How does a binder grip a surface where greasy leucines and methionine lie beside charged and polar side chains? It must cover the hydrocarbon without leaving the polar groups stripped of water and unpaired. That is the problem posed by this site on the bacterial sensory transduction protein regX3.

The target sequence: MILLLDERQQEELAQYLLERTTKTRTETMCFHLKHNWKQDSPLTEFQEGDLYICLEYRRVIVHEQEIALTIKEFDILLLLIMNPNRVFTYEVIMDLVWNEDYTYYSRKAINNHVCNLRKKLKTEPGDPDYIKSVTGIGYKFALP

The starting nanobody: EVQLVESGGGLVQAGGSLRLSCVASGITYRLNFMAWYRQPPGNERDWVATIILGTLNYADSVKGRFTVSRDNAKNTLYLQMNSLEPEDTATYYCWDLRRWIWGQGTLVTVSS

Computed backbone of the complex, before any changes:
Amino acid sequence: MILLLDERQQEELAQYLLERTTKTRTETMCFHLKHNWKQDSPLTEFQEGDLYICLEYRRVIVHEQEIALTIKEFDILLLLIMNPNRVFTYEVIMDLVWNEDYTYYSRKAINNHVCNLRKKLKTEPGDPDYIKSVTGIGYKFALP
Amino acid sequence: EVQLVESGGGLVQAGGSLRLSCVASGITYRLNFMAWYRQPPGNERDWVATIILGTLNYADSVKGRFTVSRDNAKNTLYLQMNSLEPEDTATYYCWDLRRWIWGQGTLVTVSS
Repeated sequence: MILLLDERQQEELAQYLLERTTKTRTETMCFHLKHNWKQDSPLTEFQEGDLYICLEYRRVIVHEQEIALTIKEFDILLLLIMNPNRVFTYEVIMDLVWNEDYTYYSRKAINNHVCNLRKKLKTEPGDPDYIKSVTGIGYKFALP
Repeated sequence: EVQLVESGGGLVQAGGSLRLSCVASGITYRLNFMAWYRQPPGNERDWVATIILGTLNYADSVKGRFTVSRDNAKNTLYLQMNSLEPEDTATYYCWDLRRWIWGQGTLVTVSS
């Protein structure tokens, strides 16, 4: 069953989810602005556990807390969450996220961005490590 | 100024094929955040396919018949449409998910 909400109802639902969601049994609701061709554009949203991502607004929420990511941090997270458990090599990450050939310095750049990303995703001590390093190879998004 | 220009639409018989192009001009970042939509006559715009950081997704109604590809050297996104059906008749649009920009559309008409 598809539930269609007007703009006011969508805003009220989004605010409710941000303010009142319990930590252990959160009913997952995609927050988005929805409209047809004559109004606004559709949204691309992902939810995994307590992690929410909206591409069009470049918005990341963990445990009801909005997390500010840089452009590269966001794109790395998006790539990985879209392909859970797939290992992305440093070369592939450089190609897809930076649109650049892999060079001597690429691994350090990727590692620095992932390090910052992982810190930002850890909002509470019990939060999962969503992003796993595959030593010497690259990174993956780990499903719990 | 970024612009998206679709082309390649036209009249085709059922069972036929067409290849649509979407050329991005102006300030370009990677063709890694793009989508195809279509608007059947008198209806709302429907999602067709998305390419996000190399990951392709397709609407169920077009899976196995439509294929998205790109040529970054030409700043061009493609939609290969095979086994066309009259229900595929629509104006097809490309969409830039990062810049929120639509192209002007290209009409595809599939005759019985």

Residues are numbered sequentially along each chain, without an antibody numbering scheme. All structures and binding effects here are computed, not measured, and may be mistaken. Each mutant is made from the best design so far, the incumbent, and compared with it.

## Positions 32 and 52

Is N32T/I52M predicted to improve on the incumbent? No, it is a large step backward. In the starting binder, Asn32 in CDR1 hydrogen-bonds to the backbone of target Leu96, while Ile52 in CDR2 rests against target Leu55, Leu78 and Met82. Threonine may be too short for that bond, and methionine too flexible for that patch. The mutant finds no reliable placement, and we cannot separate the two changes.

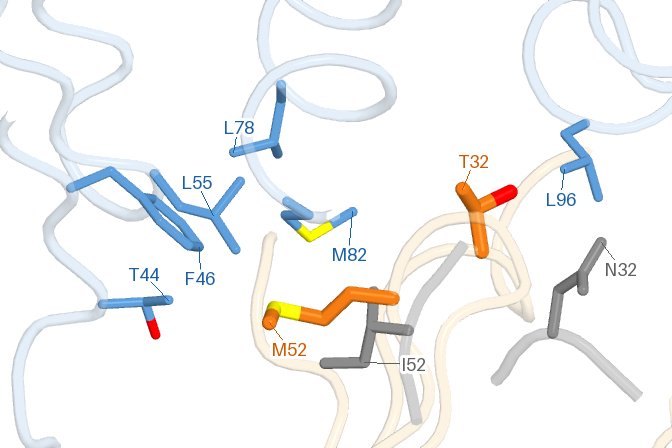
N32T/I52M near target Leu55, Leu78, Met82 and Leu96, with old side chains gray, new ones orange and target residues blue. Here and below, any dashes link polar atoms that lie close in one sampled model; the discussion ignores those that don't recur across predictions.

## Across CDR1 and CDR2

Should R30G/F33Y/L53N/G54Q bind better, worse or the same? Far worse, by prediction, with no convincing bound arrangement. Binder Arg30 had lain against target Asn99, Phe33 against target Leu55, Asp75 and Leu78, and Leu53 against target Asp75, Leu78 and Leu79. Binder Gly54 only grazed target Leu96. Putting polar asparagine against leucines looks costly, but any of these changes could contribute.

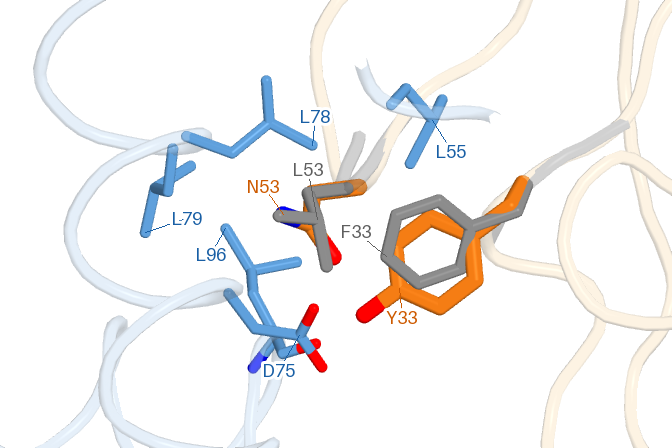
F33Y and L53N laid onto the earlier pose, near target Leu55, Asp75, Leu78 and Leu79.

## Position 57

If only predicted gains in binding count, does N57H qualify? It does, and becomes the incumbent. In CDR2, Asn57 scarcely reached target Met82, whereas histidine packs against it, plausibly because a ring offers a broader face. The binder also shifts: its Thr55 trades packing on target Met82 for Asn83 and Phe88, and its Glu44 meets target Trp37. The gain comes despite a lost salt bridge between binder Arg98 and target Asp75.

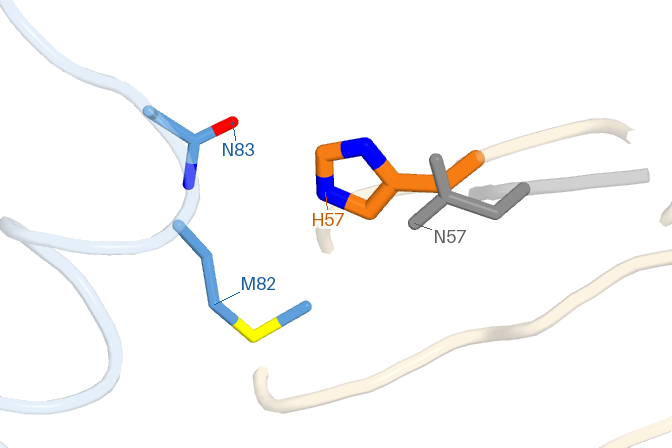
N57H beside target Met82 and Asn83.

## Position 100

Would you expect W100R to help, hurt or do nothing? It is predicted to help, and is carried forward. Trp100 in CDR3 lay against target Ser41, Glu56 and Tyr57. In a shifted pose, arginine keeps the packing on Glu56 and hydrogen-bonds to Tyr57. A long side chain with a polar, positive tip probably suits this acidic loop better than a bulky ring.

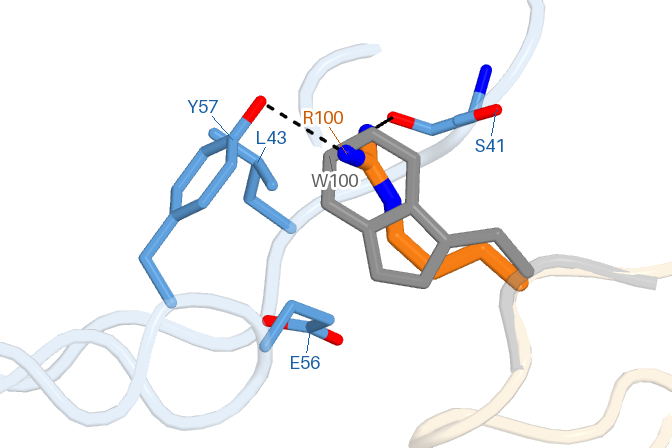
W100R with the old binder laid onto the new pose, near target Ser41, Glu56 and Tyr57.

## Position 97

Would L97G outcompete the incumbent? No, it is predicted to lose badly. Leu97 in CDR3 covers target Leu55, and with glycine there the binder has no dependable pose. Removing the side chain probably both sacrifices a hydrophobic contact and loosens the loop.

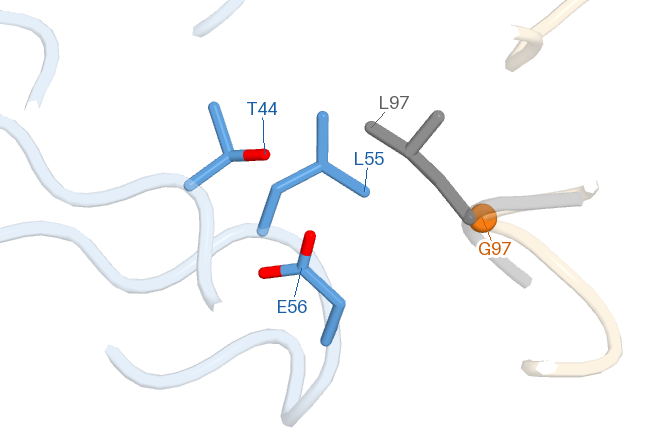
L97G laid onto the earlier pose, near target Leu55 and Glu56.

## Position 54

Does G54R come out as an improvement? No, the prediction is a steep decline, without a credible docking. Gly54 in CDR2 only brushes target Leu96, so lost contact explains little. Perhaps arginine has no room here, or the loop needs a backbone shape that glycine adopts most easily.

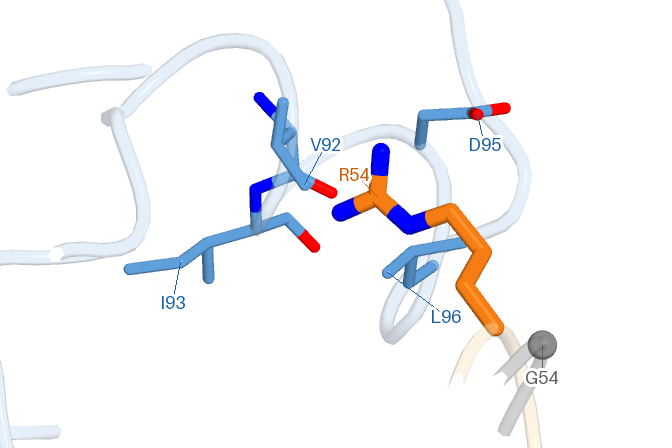
G54R laid onto the earlier pose, near target Asp95 and Leu96.

## Positions 53 and 58

Is L53G/Y58R better, worse or the same? Its predicted binding is much worse, and its placement is uncertain. Glycine removes the side chain that binder Leu53 sets against target Asp75, Leu78 and Leu79. Binder Tyr58 had no lasting target contact, so suspicion falls on position 53, although the pair cannot prove it.

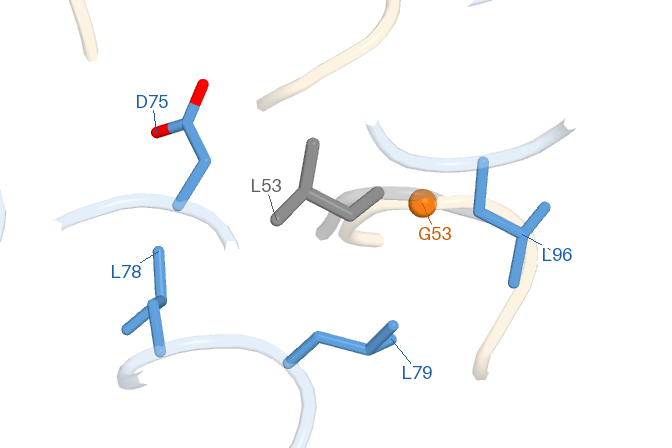
L53G laid onto the earlier pose, near target Asp75, Leu78 and Leu79.

## A ring at 53

Does L53F qualify as a predicted gain? It does not; computed binding falls sharply. Phenylalanine touches the same target residues as leucine: Asp75, Leu78 and Leu79. But the binder moves, and its Thr55 loses packing on target Asn83 and Phe88, even as its Leu97 and Arg100 gain packing on target Glu56 and Tyr57. The likely lesson is that shape matters here as well as greasiness.

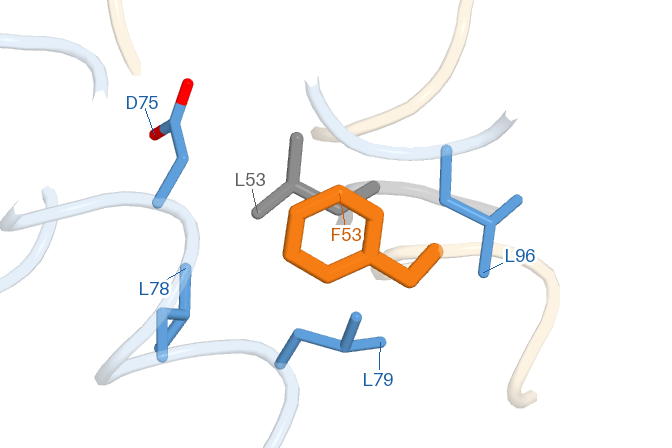
L53F against target Asp75, Leu78 and Leu79.

## Across CDR2 and CDR3

How do you rate T50W/L53I/W95V/R100W? It is predicted to hurt greatly, leaving no trustworthy pose. The binder gains bulk at Thr50, which had no steady contact, and a different branching at Leu53, on the target's leucine patch. It shrinks Trp95, which lay against target Ser41 and Pro42, and gives up the Arg100 that bonded to target Tyr57. Only that last change is already known to be disfavored on its own.

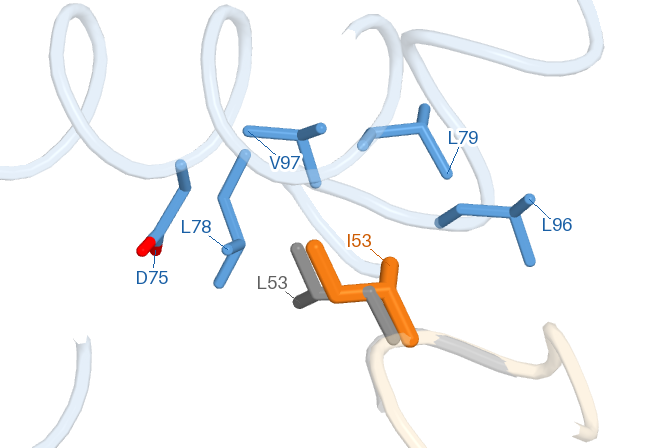
L53I laid onto the earlier pose, near target Asp75, Leu78, Leu79 and Leu96.

## Around the leucine patch

Could F33L/I52M/G54D/H57K displace the incumbent? No, it trails far behind in the prediction and settles nowhere convincingly. Binder Phe33 and Ile52 both covered target Leu55 and Leu78, Ile52 and His57 touched target Met82, and Gly54 skimmed target Leu96. Losing rings and adding charges beside this nonpolar surface may be the trouble, but no one change is isolated.

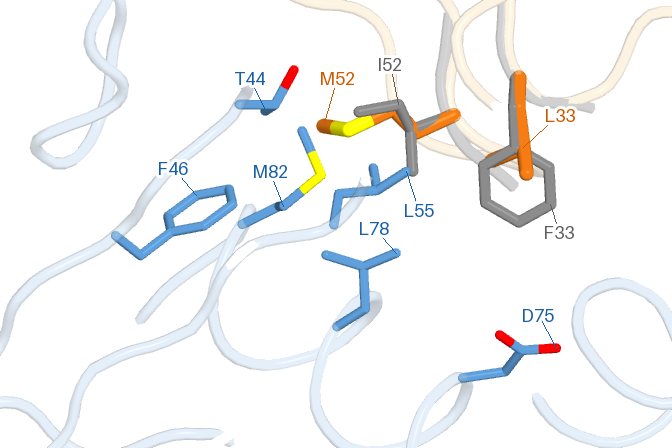
I52M and F33L laid onto the earlier pose, near target Leu55, Asp75, Leu78 and Met82.

## Positions 52, 56, 97 and 99

Is I52V/L56I/L97P/R99N predicted to be an improvement? Yes, and the whole set is carried forward. The smaller binder Val52 keeps target Leu78 and Met82 but lets go of Leu55. Binder Pro97 holds target Leu55, as leucine did, and adds Glu56. Binder positions 56 and 99 make no steady contact before or after.

As the pose shifts, binder Trp95 packs against and hydrogen-bonds to target Glu56, and Arg100 packs on target Tyr57. Binder Arg30 loses a hydrogen bond to target Asn99, and Leu53 slips off target Leu78. A closer CDR3 fit may outweigh those losses, though no single change earns the credit.

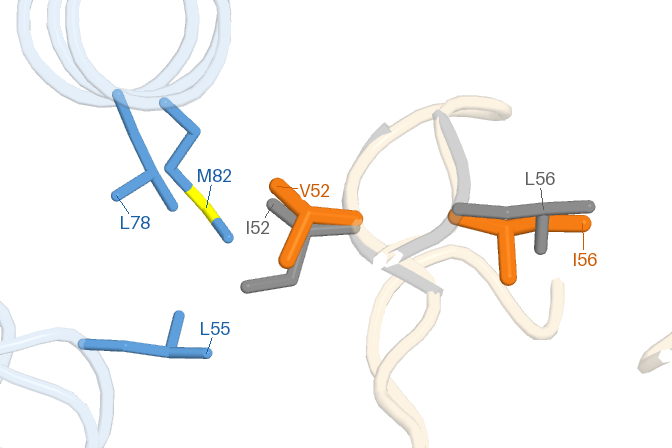
I52V and L56I with the old binder laid onto the new pose, near target Leu55, Leu78 and Met82.

## Positions 33 and 97

Does F33Y/P97L fare better, worse or the same? Better, in the prediction, so it takes over as incumbent. Binder Phe33 lay on target Leu55 and Leu78; tyrosine keeps Leu78, and packs against and hydrogen-bonds to Asp75. Binder Leu97 touches target Leu55 and Glu56 just as proline did. Binder Arg30 regains its bond to target Asn99, Leu53 returns to target Leu78, and Arg45 meets target Trp37.

Pairing a hydroxyl with a carboxylate is an attractive explanation, but the changes come together. Notice that F33Y also appeared in an earlier losing mutant, in different company.

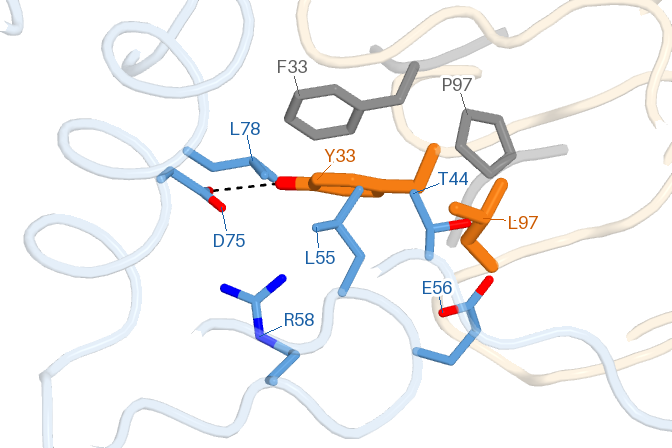
F33Y/P97L near target Leu55, Glu56, Asp75 and Leu78.

## Methionine at 33

Does Y33M make the cut on predicted binding? No, binding drops heavily. Methionine touches target Leu55 but loses tyrosine's packing on Asp75 and Leu78, along with the hydrogen bond. The binder shifts, its framework Arg45 and Trp102 leaving target Trp37 as Trp102 meets target Asp40. A flexible nonpolar chain seems a poor substitute for a ring with a polar tip.

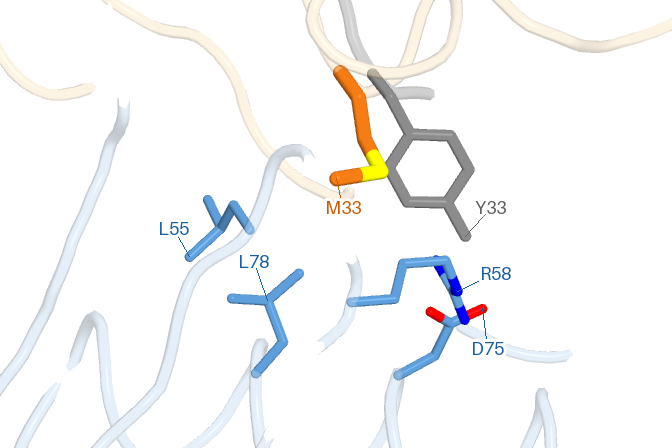
Y33M near target Leu55, Asp75 and Leu78.

## Positions 33 and 100

Should Y33F/R100G help, hurt or be neutral? It is predicted to hurt severely. Binder Phe33 keeps target Leu78 but loses Asp75, while Gly100 abandons target Glu56 and Tyr57. In the altered pose, binder His57 also loses the hydrogen bond it had been making to the backbone of target Met82. Both changes remove polar partners, so this mutant cannot tell us what the hydroxyl alone is worth.

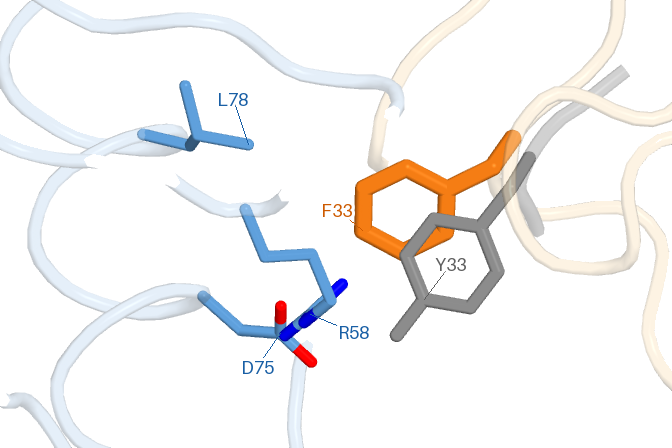
Y33F near target Arg58, Asp75 and Leu78.

## Aspartate at 97

Would L97D beat the incumbent? No, it would be expected to lose. Aspartate gives up leucine's contact with target Leu55 and puts a negative charge against target Glu56, which probably repels it. The pose moves too: binder Tyr33 slides from target Leu78 to Leu55, and framework Trp47 leaves target His35.

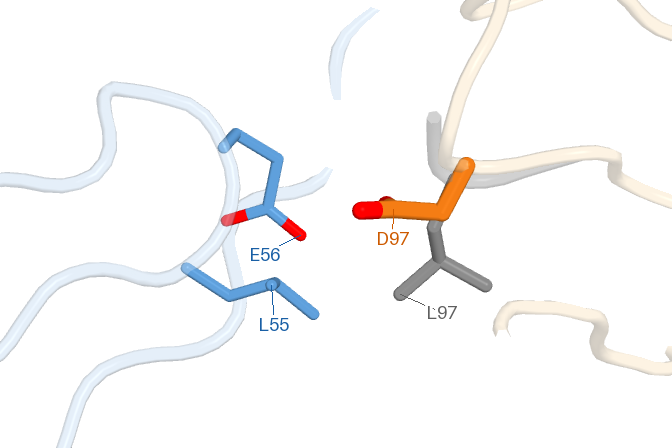
L97D with the old binder laid onto the new pose, beside target Leu55 and Glu56.

## Glycine at 100

Is R100G alone a predicted step forward? No, it is a long step back. Arginine's packing on target Glu56 and Tyr57 disappears, as does its bond to Tyr57. The binder shifts, its Tyr33 leaving target Leu78 and its Thr55 leaving target Phe88, which suggests that Arg100 steadies the wider interface. This change could by itself account for the Y33F/R100G result.

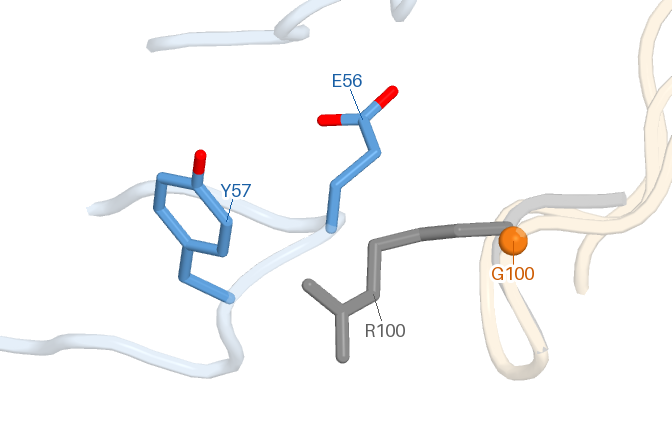
R100G beside target Glu56 and Tyr57.

## Positions 57 and 100

Where does H57L/R100N land: better, worse or the same? Far worse, as modelled. Binder Leu57 loses histidine's packing and backbone bond at target Met82, and merely grazes target Thr44 in a shifted pose. Binder Asn100 keeps no steady hold on target Glu56 or Tyr57. Leucine's side chain cannot hydrogen-bond and asparagine is probably too short, but their shares of the loss are unknown.

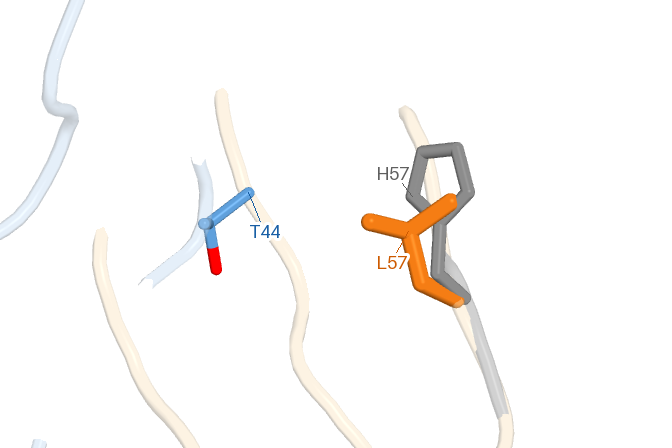
H57L with the old binder laid onto the new pose, near target Thr44.

## What does this target want?

The best design carries F33Y/I52V/L56I/N57H/R99N/W100R. It is predicted to bind far better than the starting nanobody, with a confidently modelled interface.

Its sequence: EVQLVESGGGLVQAGGSLRLSCVASGITYRLNYMAWYRQPPGNERDWVATIVLGTIHYADSVKGRFTVSRDNAKNTLYLQMNSLEPEDTATYYCWDLRNRIWGQGTLVTVSS

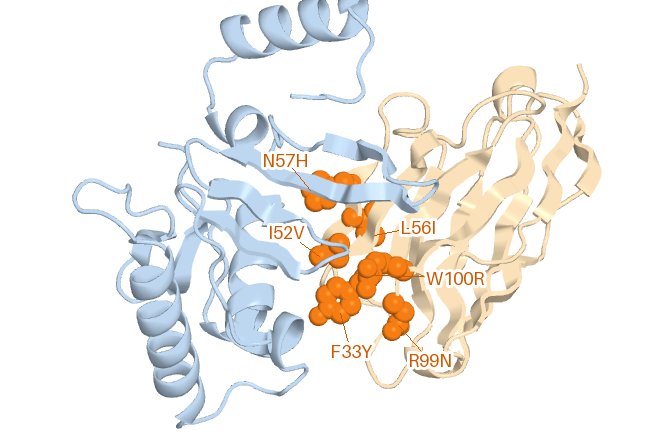
The whole final complex, target pale blue and binder pale orange, with side chains that differ from the start as orange spheres.

The predictions favor modest hydrophobic side chains over the target's nonpolar patch: binder Val52 and Leu53 on Leu78, Leu79 and Met82, and binder leucine or proline at 97 on Leu55. Around it, they favor side chains that both pack and hydrogen-bond: binder Tyr33 with target Asp75, His57 with target Met82, Trp95 with target Glu56, and Arg100 with target Tyr57. Binder Arg30 and Thr55 add bonds to target Asn99 and Asn83, while the framework rests on target His35, Trp37 and Pro42, though these contacts are not tested singly.

In the binder, the predictions argue against phenylalanine at 53, methionine at 33, glycine at 97 or 100, and a negative charge facing target Glu56. They also favor leaving Gly54 alone, however little it touches.